The target is an Abi family protein from Lactobacillus, or possibly one domain of it. Its sequence is: MTKSNNDFEDITRLRMDFCREFGVTINDEEYFIDKVQTYGYREIIYQYLDHFIEGNSEKVRPNTTFEEIYAFYQLDQRLKNEVLIDLQLFEQTFKATLIDVIELYVAQLKGKKFNFYQESRLKLEDLLKEKHVM

The site is a long, largely helical surface with adjoining loops, where hydrophobic side chains lie among charged ones. The starting minibinder lays two helices along it, and its 93 residues read: MSDDDDDDDDDEELEELMKLIEKVMKPMEKKGEKVKDRIFKKIKKLVKESGDGSPRFFESFYERWKKRLDEEIKDIFKRAIEEVLEKAEKKYS

A model of the two together, with the target as the first chain:
Amino acid sequence: MTKSNNDFEDITRLRMDFCREFGVTINDEEYFIDKVQTYGYREIIYQYLDHFIEGNSEKVRPNTTFEEIYAFYQLDQRLKNEVLIDLQLFEQTFKATLIDVIELYVAQLKGKKFNFYQESRLKLEDLLKEKHVM
Amino acid sequence: MSDDDDDDDDDEELEELMKLIEKVMKPMEKKGEKVKDRIFKKIKKLVKESGDGSPRFFESFYERWKKRLDEEIKDIFKRAIEEVLEKAEKKYS
């Protein structure tokens, strides 16, 4: 029904105008409409627009195009999935090693209570800063 | 047991625990760097596959992921240490 398509196209054309006000070049309006309606304005534009704005400007860098923003979104989405697996394995490996070491430490306490005080958290934060992980 | 009157023992035990955690973290920092290197190889591959990655585009994408990975690894260290210590305290306190 063309009426329904016109309503969505009208809203998407308003969003196109907003992008142009920020300085985004839109070379292919049909491409913009297709991708924004498929994946969402917030997911493509709202999420990534700040990465194309320089300093305290209200506008994107010169020659920033929608195609460039969309490519950024696409690469980011693909990479997020692959990175998640690597980071989950890293975390699992670290936890397993920590558990082994803590259990050996507890065994040396020979029935004394294991204490984790507020000062331990502060020294943990200092340790993390020293190792450039915080 | 809970009637421990010696504050000096608490400080000494805390320092021993921190030393053990540091011994685990040192090799894991090296592993973290390897994970970041592997991820950056994936980034280079994806940029090449996109075809027209301009130097500007690649630099922006690279800096975004460098910052994100540094923060994620930092969060992993903090989160994992806190989780393991909390469980150990619950189990052995």

All structures here are computed rather than measured, as is every verdict on whether binding rises, falls or holds. Each design makes replacements in the template, meaning the best binder so far. Replacements always refer to binder positions.

Tyr92, at the end of binder helix 2, rests against target Val106 and shares a backbone hydrogen bond with target Phe114. How does Y92T rate as a modification?

Prediction: Neutral, most likely. Threonine only grazes target Val106, Lys113 and Phe114, so the ring seems dispensable here. The starting binder remains the template.

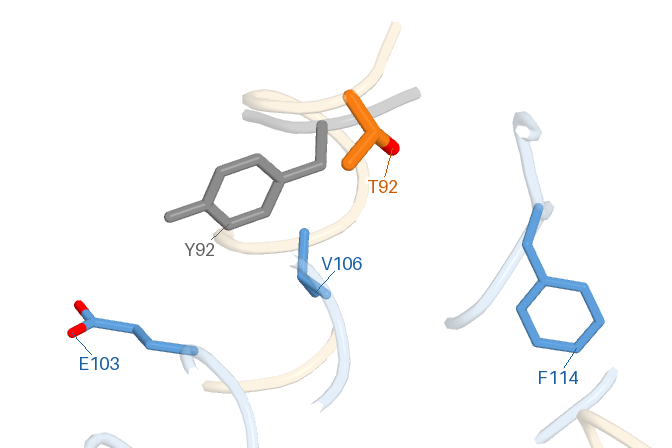
Y92T, with the old side chain in gray, the new one in orange and target Glu103, Val106 and Phe114 in blue. Here and below, any dashes link polar atoms that lie close in one sampled model; only those that persist from model to model count as bonds in the text.

Met25 in binder helix 1 lies against target Phe94. Does M25L give a better, worse or equivalent binder?

Prediction: Equivalent. Leucine keeps that contact, suggesting that either hydrophobic side chain can cover the ring. The template keeps methionine.

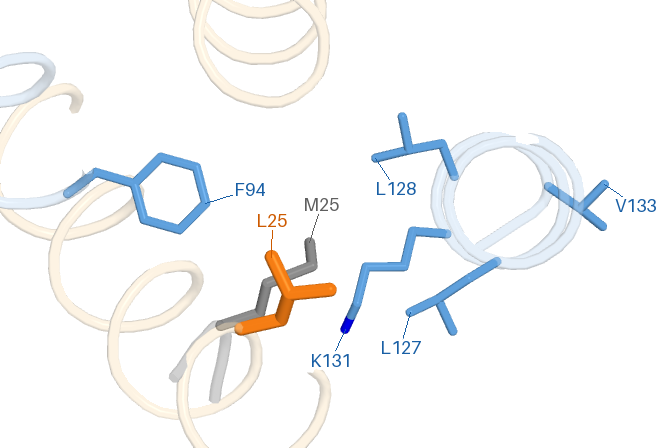
M25L beside target Phe94, Leu127, Leu128, Lys131 and Val133.

Binder Leu17 touches target Tyr105 and Phe114, while binder Ile76 touches target Leu87, Phe90 and Glu91. Is the design with L17H and I76Q a stronger binder?

Prediction: No, it is expected to be weaker. His17 keeps both aromatic partners, adds target Phe116 and hydrogen-bonds to target Ser120. Gln76 bonds to the backbone of target Leu87 but loses Phe90. The new bonds may not repay the cost of burying polar groups, though neither replacement can be singled out.

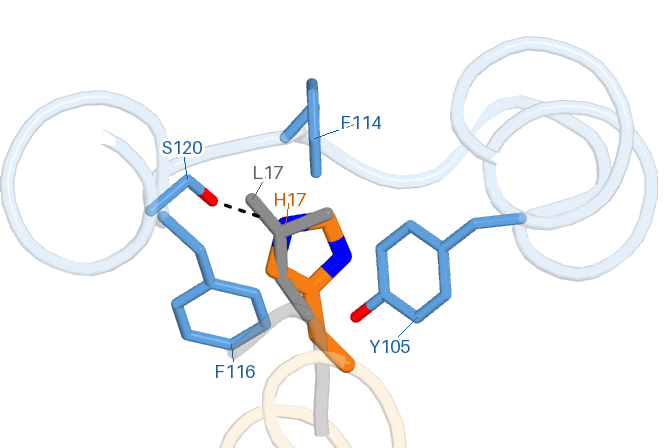
L17H near target Tyr105, Phe114, Phe116 and Ser120, with the old binder laid onto the new pose.

Asp10, in the acidic start of binder helix 1, only brushes target Tyr117. What happens to binding with D10N?

Prediction: Very little; computed binding is roughly unchanged. Asn10 has no lasting contact with the target, and this peripheral charge probably contributes little.

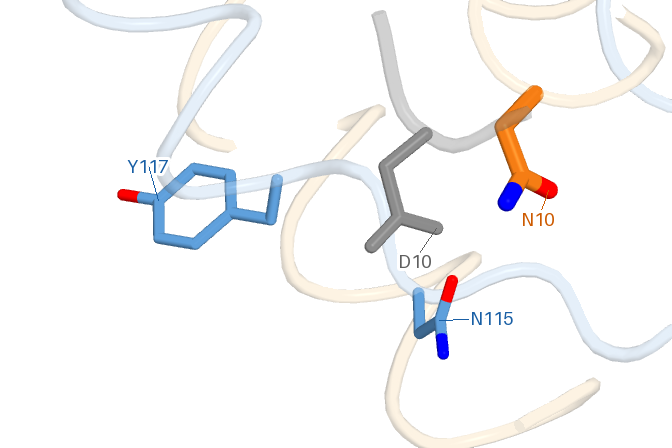
D10N with target Asn115 and Tyr117.

Lys74 in binder helix 2 leans on the target's terminal Val133 and Met134. How does K74W fare against the template?

Prediction: It fares about equally. Tryptophan meets target His132 instead, and binder Phe77 loses target Val133. Trading contacts along this tail appears to bring no net benefit.

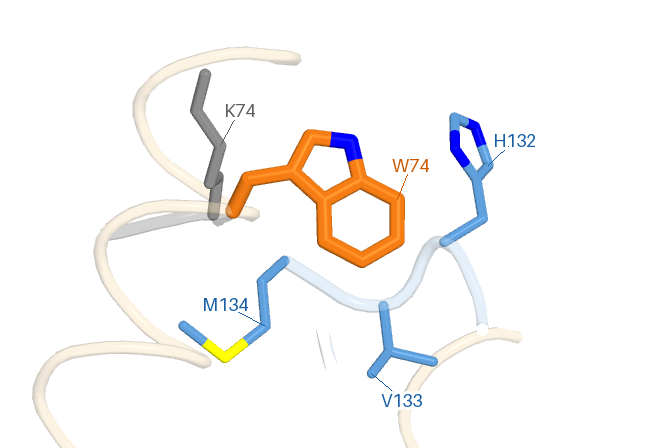
K74W beside target His132, Val133 and Met134.

Ile81 in binder helix 2 sits against target Phe94 and Leu124. How would you rate the effect of I81S on binding?

Prediction: Beneficial, most likely. Serine itself makes only glancing contact with target Phe94, Leu98, Leu128 and Met134. Elsewhere, however, binder Met25 and Phe77 gain target Met134, and binder Lys31 reaches target Thr93. Removing a hydrophobic contact usually carries a cost, but here a smaller side chain may let the surrounding surfaces settle together. I81S is carried into the template.

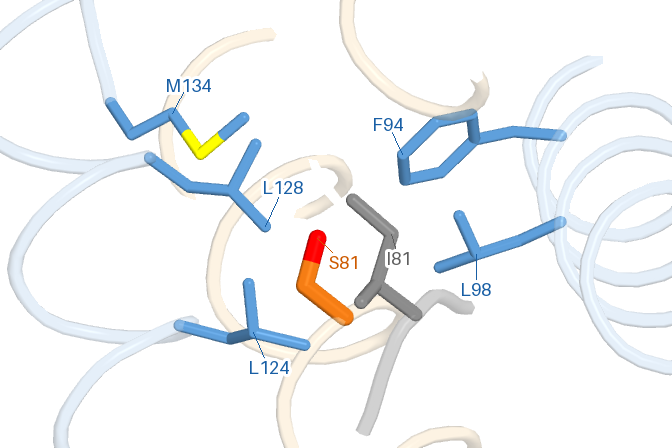
I81S among target Phe94, Leu98, Leu124, Leu128 and Met134.

In the new template, binder Lys74 still touches target Val133 and Met134. Is K74P better, worse or equivalent?

Prediction: Equivalent. Proline retains only the Val133 contact. It lacks a backbone amide hydrogen and often disrupts helices, and the contacts do not explain why it is tolerated. Lysine stays.

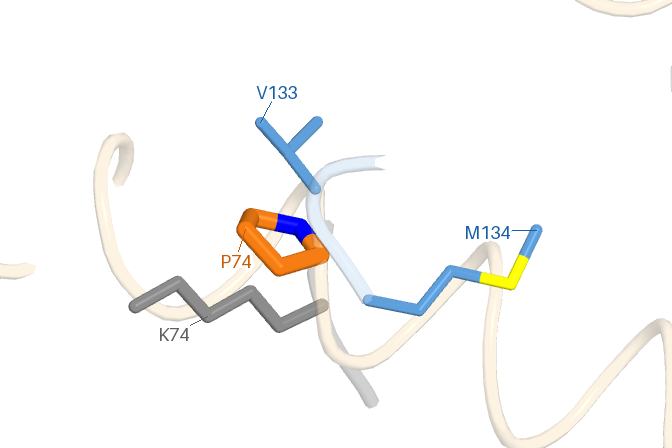
K74P with target Val133 and Met134.

Asp9, early in binder helix 1, skims target Lys112. Does D9A make a stronger binder?

Prediction: No, it is expected to bind about as well. Alanine makes no persistent contact, and so loose an encounter between opposite charges is probably worth little.

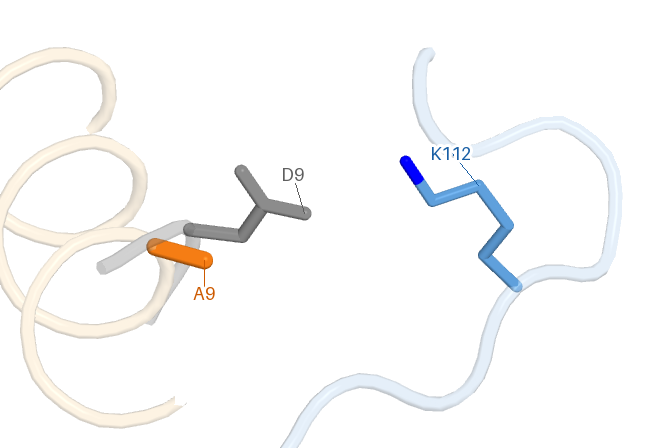
D9A near target Lys112.

Binder Leu17 now nestles among target Ile102, Tyr105, Phe114 and Leu124, and binder Glu83 forms a salt bridge with target Lys95 while lying near target Glu91. What happens with L17V and E83A?

Prediction: Modelled binding gets weaker. The shorter Val17 reaches only target Tyr105 and Phe114, and Ala83 has no stable partner. Thinner packing, the missing salt bridge or both could outweigh any relief of repulsion from target Glu91.

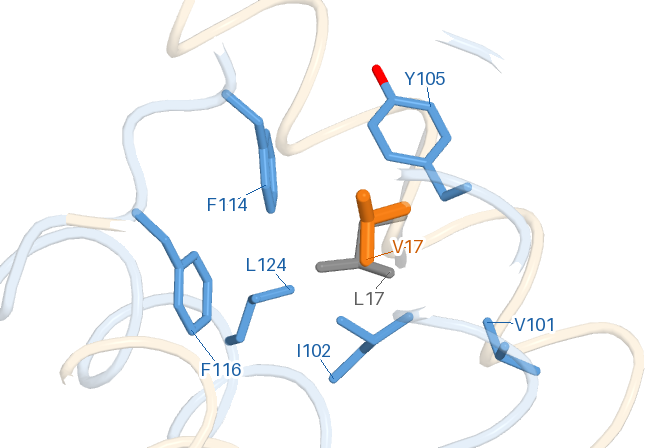
L17V among target Val101, Ile102, Tyr105, Phe114, Phe116 and Leu124.

Glu82 in binder helix 2 pairs with target Lys129 but also presses against the like-charged target Glu125. How does E82W compare with the template?

Prediction: It does about as well. Tryptophan lies against target Glu125. An attraction and a repulsion vanish together, and their effects may cancel.

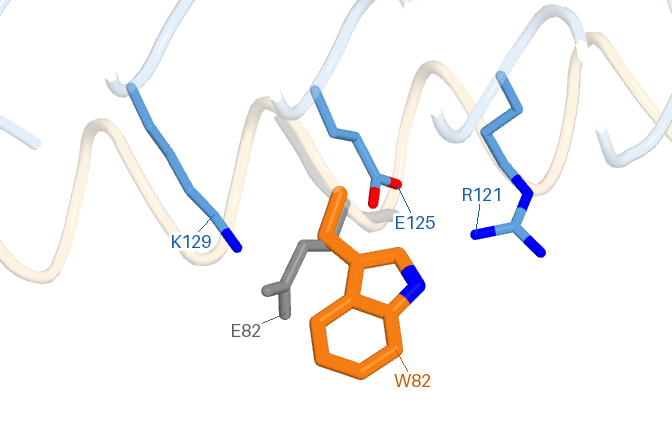
E82W beside target Arg121, Glu125 and Lys129.

Binder Ile21 in helix 1 contacts target Leu98 and Leu124, and binder Leu85 in helix 2 contacts target Phe116, Arg121 and Leu124. How do I21V and L85R rate together?

Prediction: Harmful, most likely. Val21 scarcely reaches target Leu98, Arg85 finds no steady partner, and the binder shifts, with its Leu14 and Met18 also losing contacts. Shortening one side chain while putting a positive charge near target Arg121 plausibly unsettles the cluster around target Leu124. The share of each replacement is unknown.

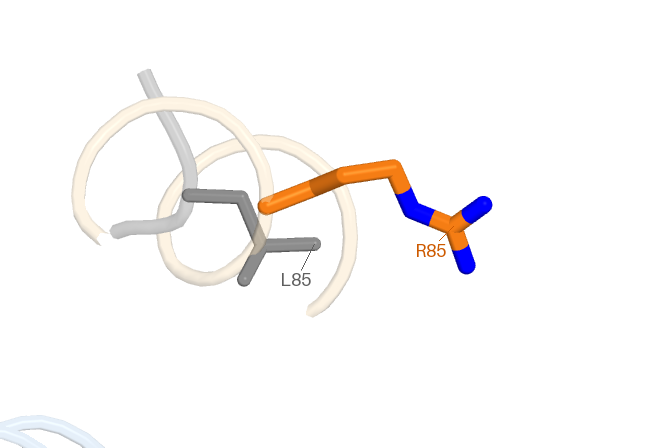
L85R, with the old binder laid onto the new pose and no target residue close enough to draw.

In binder helix 2, Phe57 touches target Phe72 and Leu75. Binder Arg64 lies along target Tyr48, His51 and Phe72, with a hydrogen bond to that histidine and a salt bridge to target Asp76. Is F57I with R64K better, worse or equivalent?

Prediction: Equivalent. Ile57 contacts target Phe52 and Phe72, while Lys64 keeps only the salt bridge. Preserving hydrophobicity at one position and charge at the other may suffice. Neither replacement is kept.

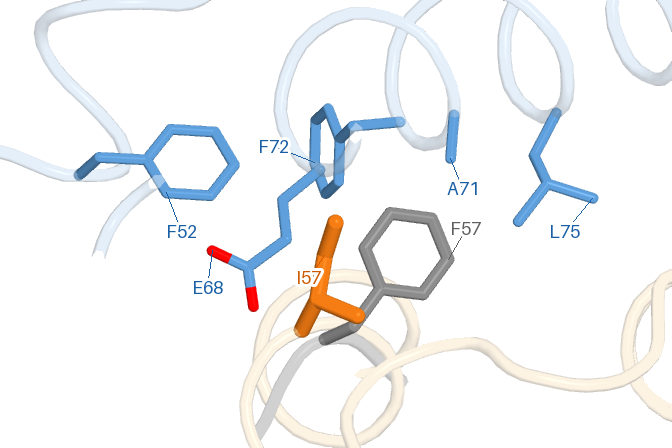
F57I among target Phe52, Glu68, Ala71, Phe72 and Leu75.

Glu86 in binder helix 2 rests on target Arg121, near the acidic target Glu125. Is the E86L design a stronger binder?

Prediction: No, its computed binding is about the same. Leucine also rests on target Arg121, which suggests that the charge here matters little.

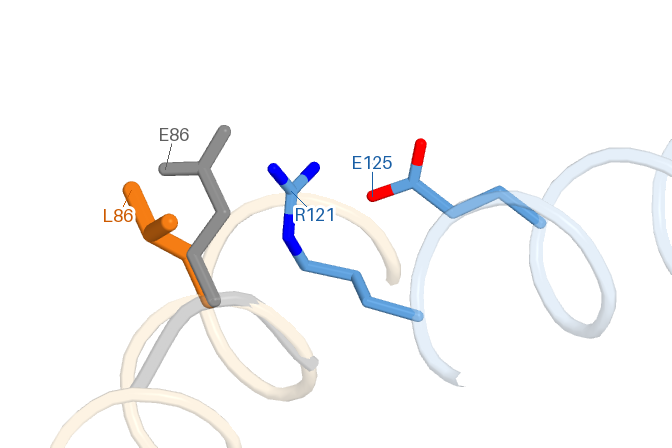
E86L with target Arg121 and Glu125.

Ser50, late in binder helix 1, just brushes target Leu75. Binder Arg64 still contacts target Tyr48, His51 and Phe72 and pairs with target Asp76. What happens to binding with S50D and R64Y?

Prediction: It is expected to improve. Asp50 forms a salt bridge with target Arg78. Tyr64 gives up the arginine's salt bridge and hydrogen bond but keeps all three ring-bearing neighbours. Binder Arg56 and Ser60 also gain hydrogen bonds to target Thr64 and His51, respectively. The gain could come from the new charge pair, from an aromatic side chain suiting aromatic surroundings, or from both. The two replacements join I81S in the template.

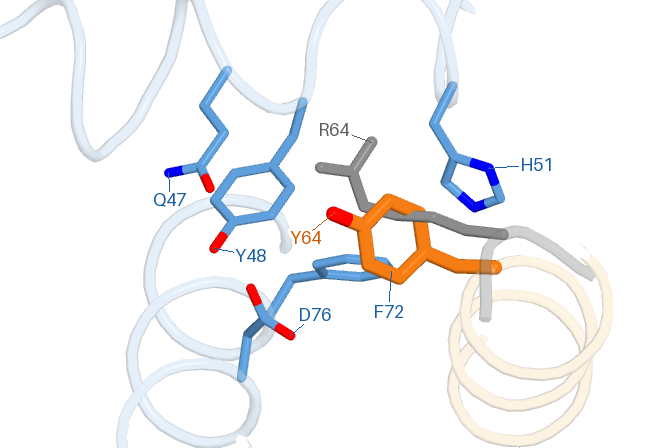
R64Y among target Gln47, Tyr48, His51, Phe72 and Asp76.

Lys19 in binder helix 1 has no lasting contact with the target. How does K19E fare against this template?

Prediction: About equally. Glutamate is just as unengaged, which probably explains why reversing the charge is tolerated. The template keeps lysine.

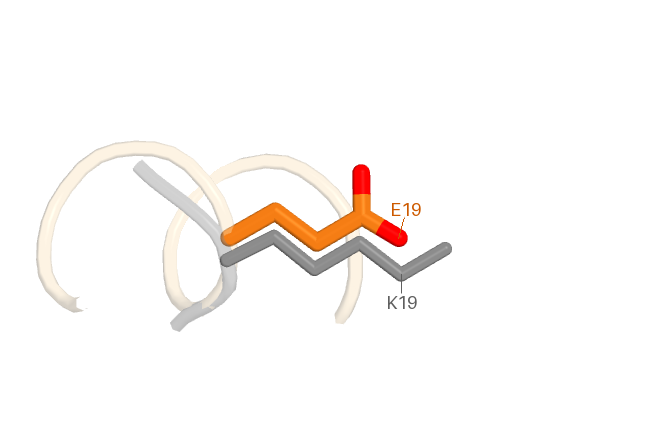
K19E, with no target residue close enough to draw.

Binder Phe57 now fits against target Ala71, Phe72 and Leu75, while binder Lys19 remains without a partner. How does K19E combined with F57Y rate?

Prediction: Most likely harmful. Glu19 stays clear of the target, while Tyr57 leaves its hydrophobic patch for target Phe52, and binder Arg56 and Ser60 each lose a hydrogen bond. Since K19E alone is neutral, F57Y is the likely cause, perhaps because the patch cannot accommodate a hydroxyl.

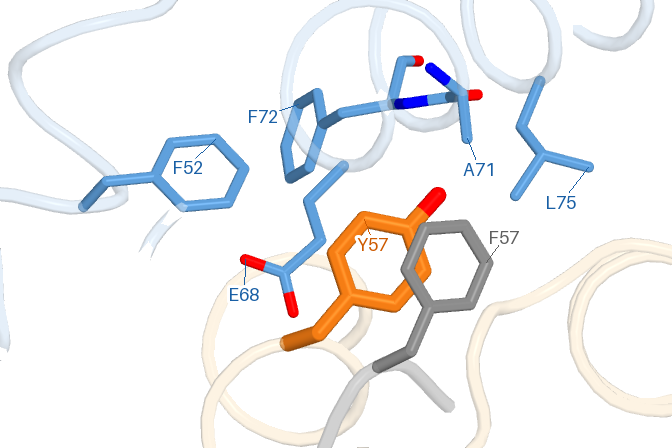
F57Y among target Phe52, Glu68, Ala71, Phe72 and Leu75.

Met28 in binder helix 1 covers target Phe90, Thr93, Phe94 and Thr97, and binder Phe57 touches target Ala71, Phe72 and Leu75. Do M28F and F57Y give a better, worse or equivalent binder?

Prediction: A worse binder, as modelled. Phe28 keeps the methionine's partners. Tyr57 touches target Phe52 and Phe72 and hydrogen-bonds to target Glu68, but again loses Ala71 and Leu75. This supports the inference that tyrosine fits poorly, although M28F may contribute too.

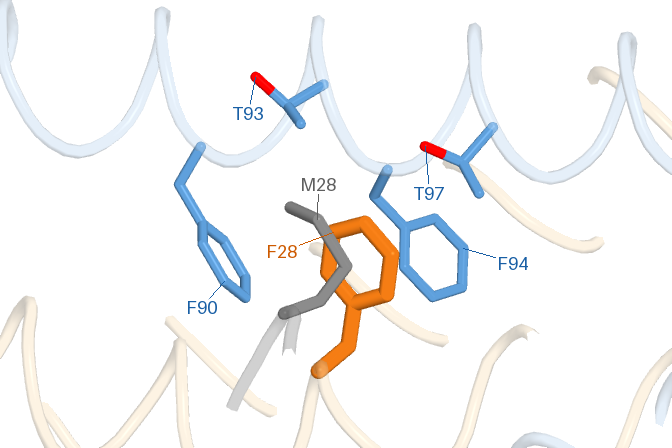
M28F against target Phe90, Thr93, Phe94 and Thr97.

Gly53, in the loop between the binder's helices, has no regular target contact, whereas binder Phe77 meets target Phe90, Phe94 and Met134. Is the design with G53M and F77L stronger?

Prediction: No, it is computed to bind more weakly. Met53 reaches target Leu75, and Leu77 keeps both phenylalanines but loses target Met134. The smaller side chain may hold the target's tail less well, or the loop may need glycine's flexibility; this design cannot separate the two.

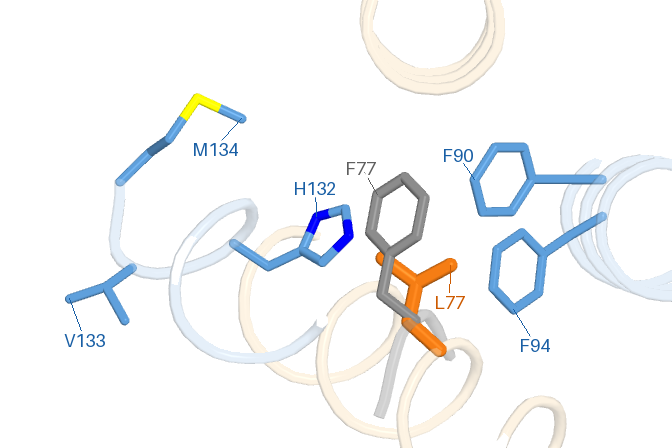
F77L near target Phe90, Phe94, His132, Val133 and Met134.

Val24 in binder helix 1 sits on target Thr97 and Val101, and binder Lys74 touches target Met134. What happens to binding with V24S and K74R?

Prediction: It is expected to weaken. Ser24 hardly reaches the valine's partners, Arg74 moves to target His132, and binder Phe77 loses target Met134. Because position 74 tolerates tryptophan and proline in earlier templates, lost hydrophobic packing at position 24 is the likelier cause, though it is not tested alone.

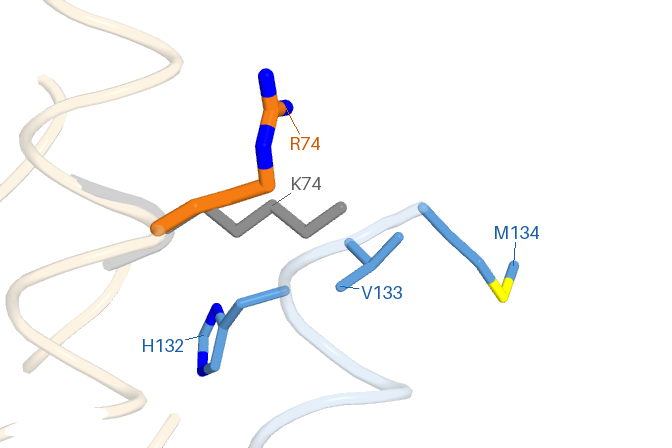
K74R beside target His132, Val133 and Met134.

The best design overall carries S50D, R64Y and I81S. It is predicted to be a far better binder than the starting one, with a confidently modelled interface. Its sequence is: MSDDDDDDDDDEELEELMKLIEKVMKPMEKKGEKVKDRIFKKIKKLVKEDGDGSPRFFESFYEYWKKRLDEEIKDIFKRASEEVLEKAEKKYS

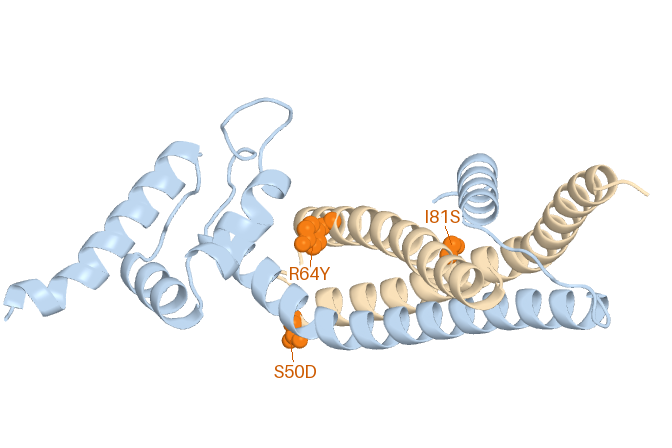
The whole final complex, with the target in pale blue, the binder in pale orange and the side chains of S50D, R64Y and I81S as orange spheres.

Against this target, the predictions favor a long hydrophobic face spread over both binder helices. Binder Leu17, Ile21 and Leu85 gather around target Leu124, binder Val24 covers target Thr97 and Val101, and binder Met28 and Phe77 meet target Phe90 and Phe94. Further along, binder Phe57, Phe61 and Trp65 cover the target helix from Ala71 to Val83. Position 81 is an exception, where a small serine is preferred to isoleucine.

The predictions also favor aspartate at binder position 50, facing target Arg78, together with tyrosine at 64 among the target's aromatic rings. Complementary charges border the final interface, with binder Arg38 and Lys42 at target Asp86, binder Arg68 at target Asp76, and binder Glu83 at target Lys95.

They argue against tyrosine at binder position 57, where a nonpolar side chain fits better. They also caution against smaller or more polar residues at 17, 21, 24, 76, 77 and 85, although that evidence comes from paired replacements. Binder positions 9, 10, 19, 25, 74, 82, 86 and 92 accept the single replacements tried, with no predicted gain.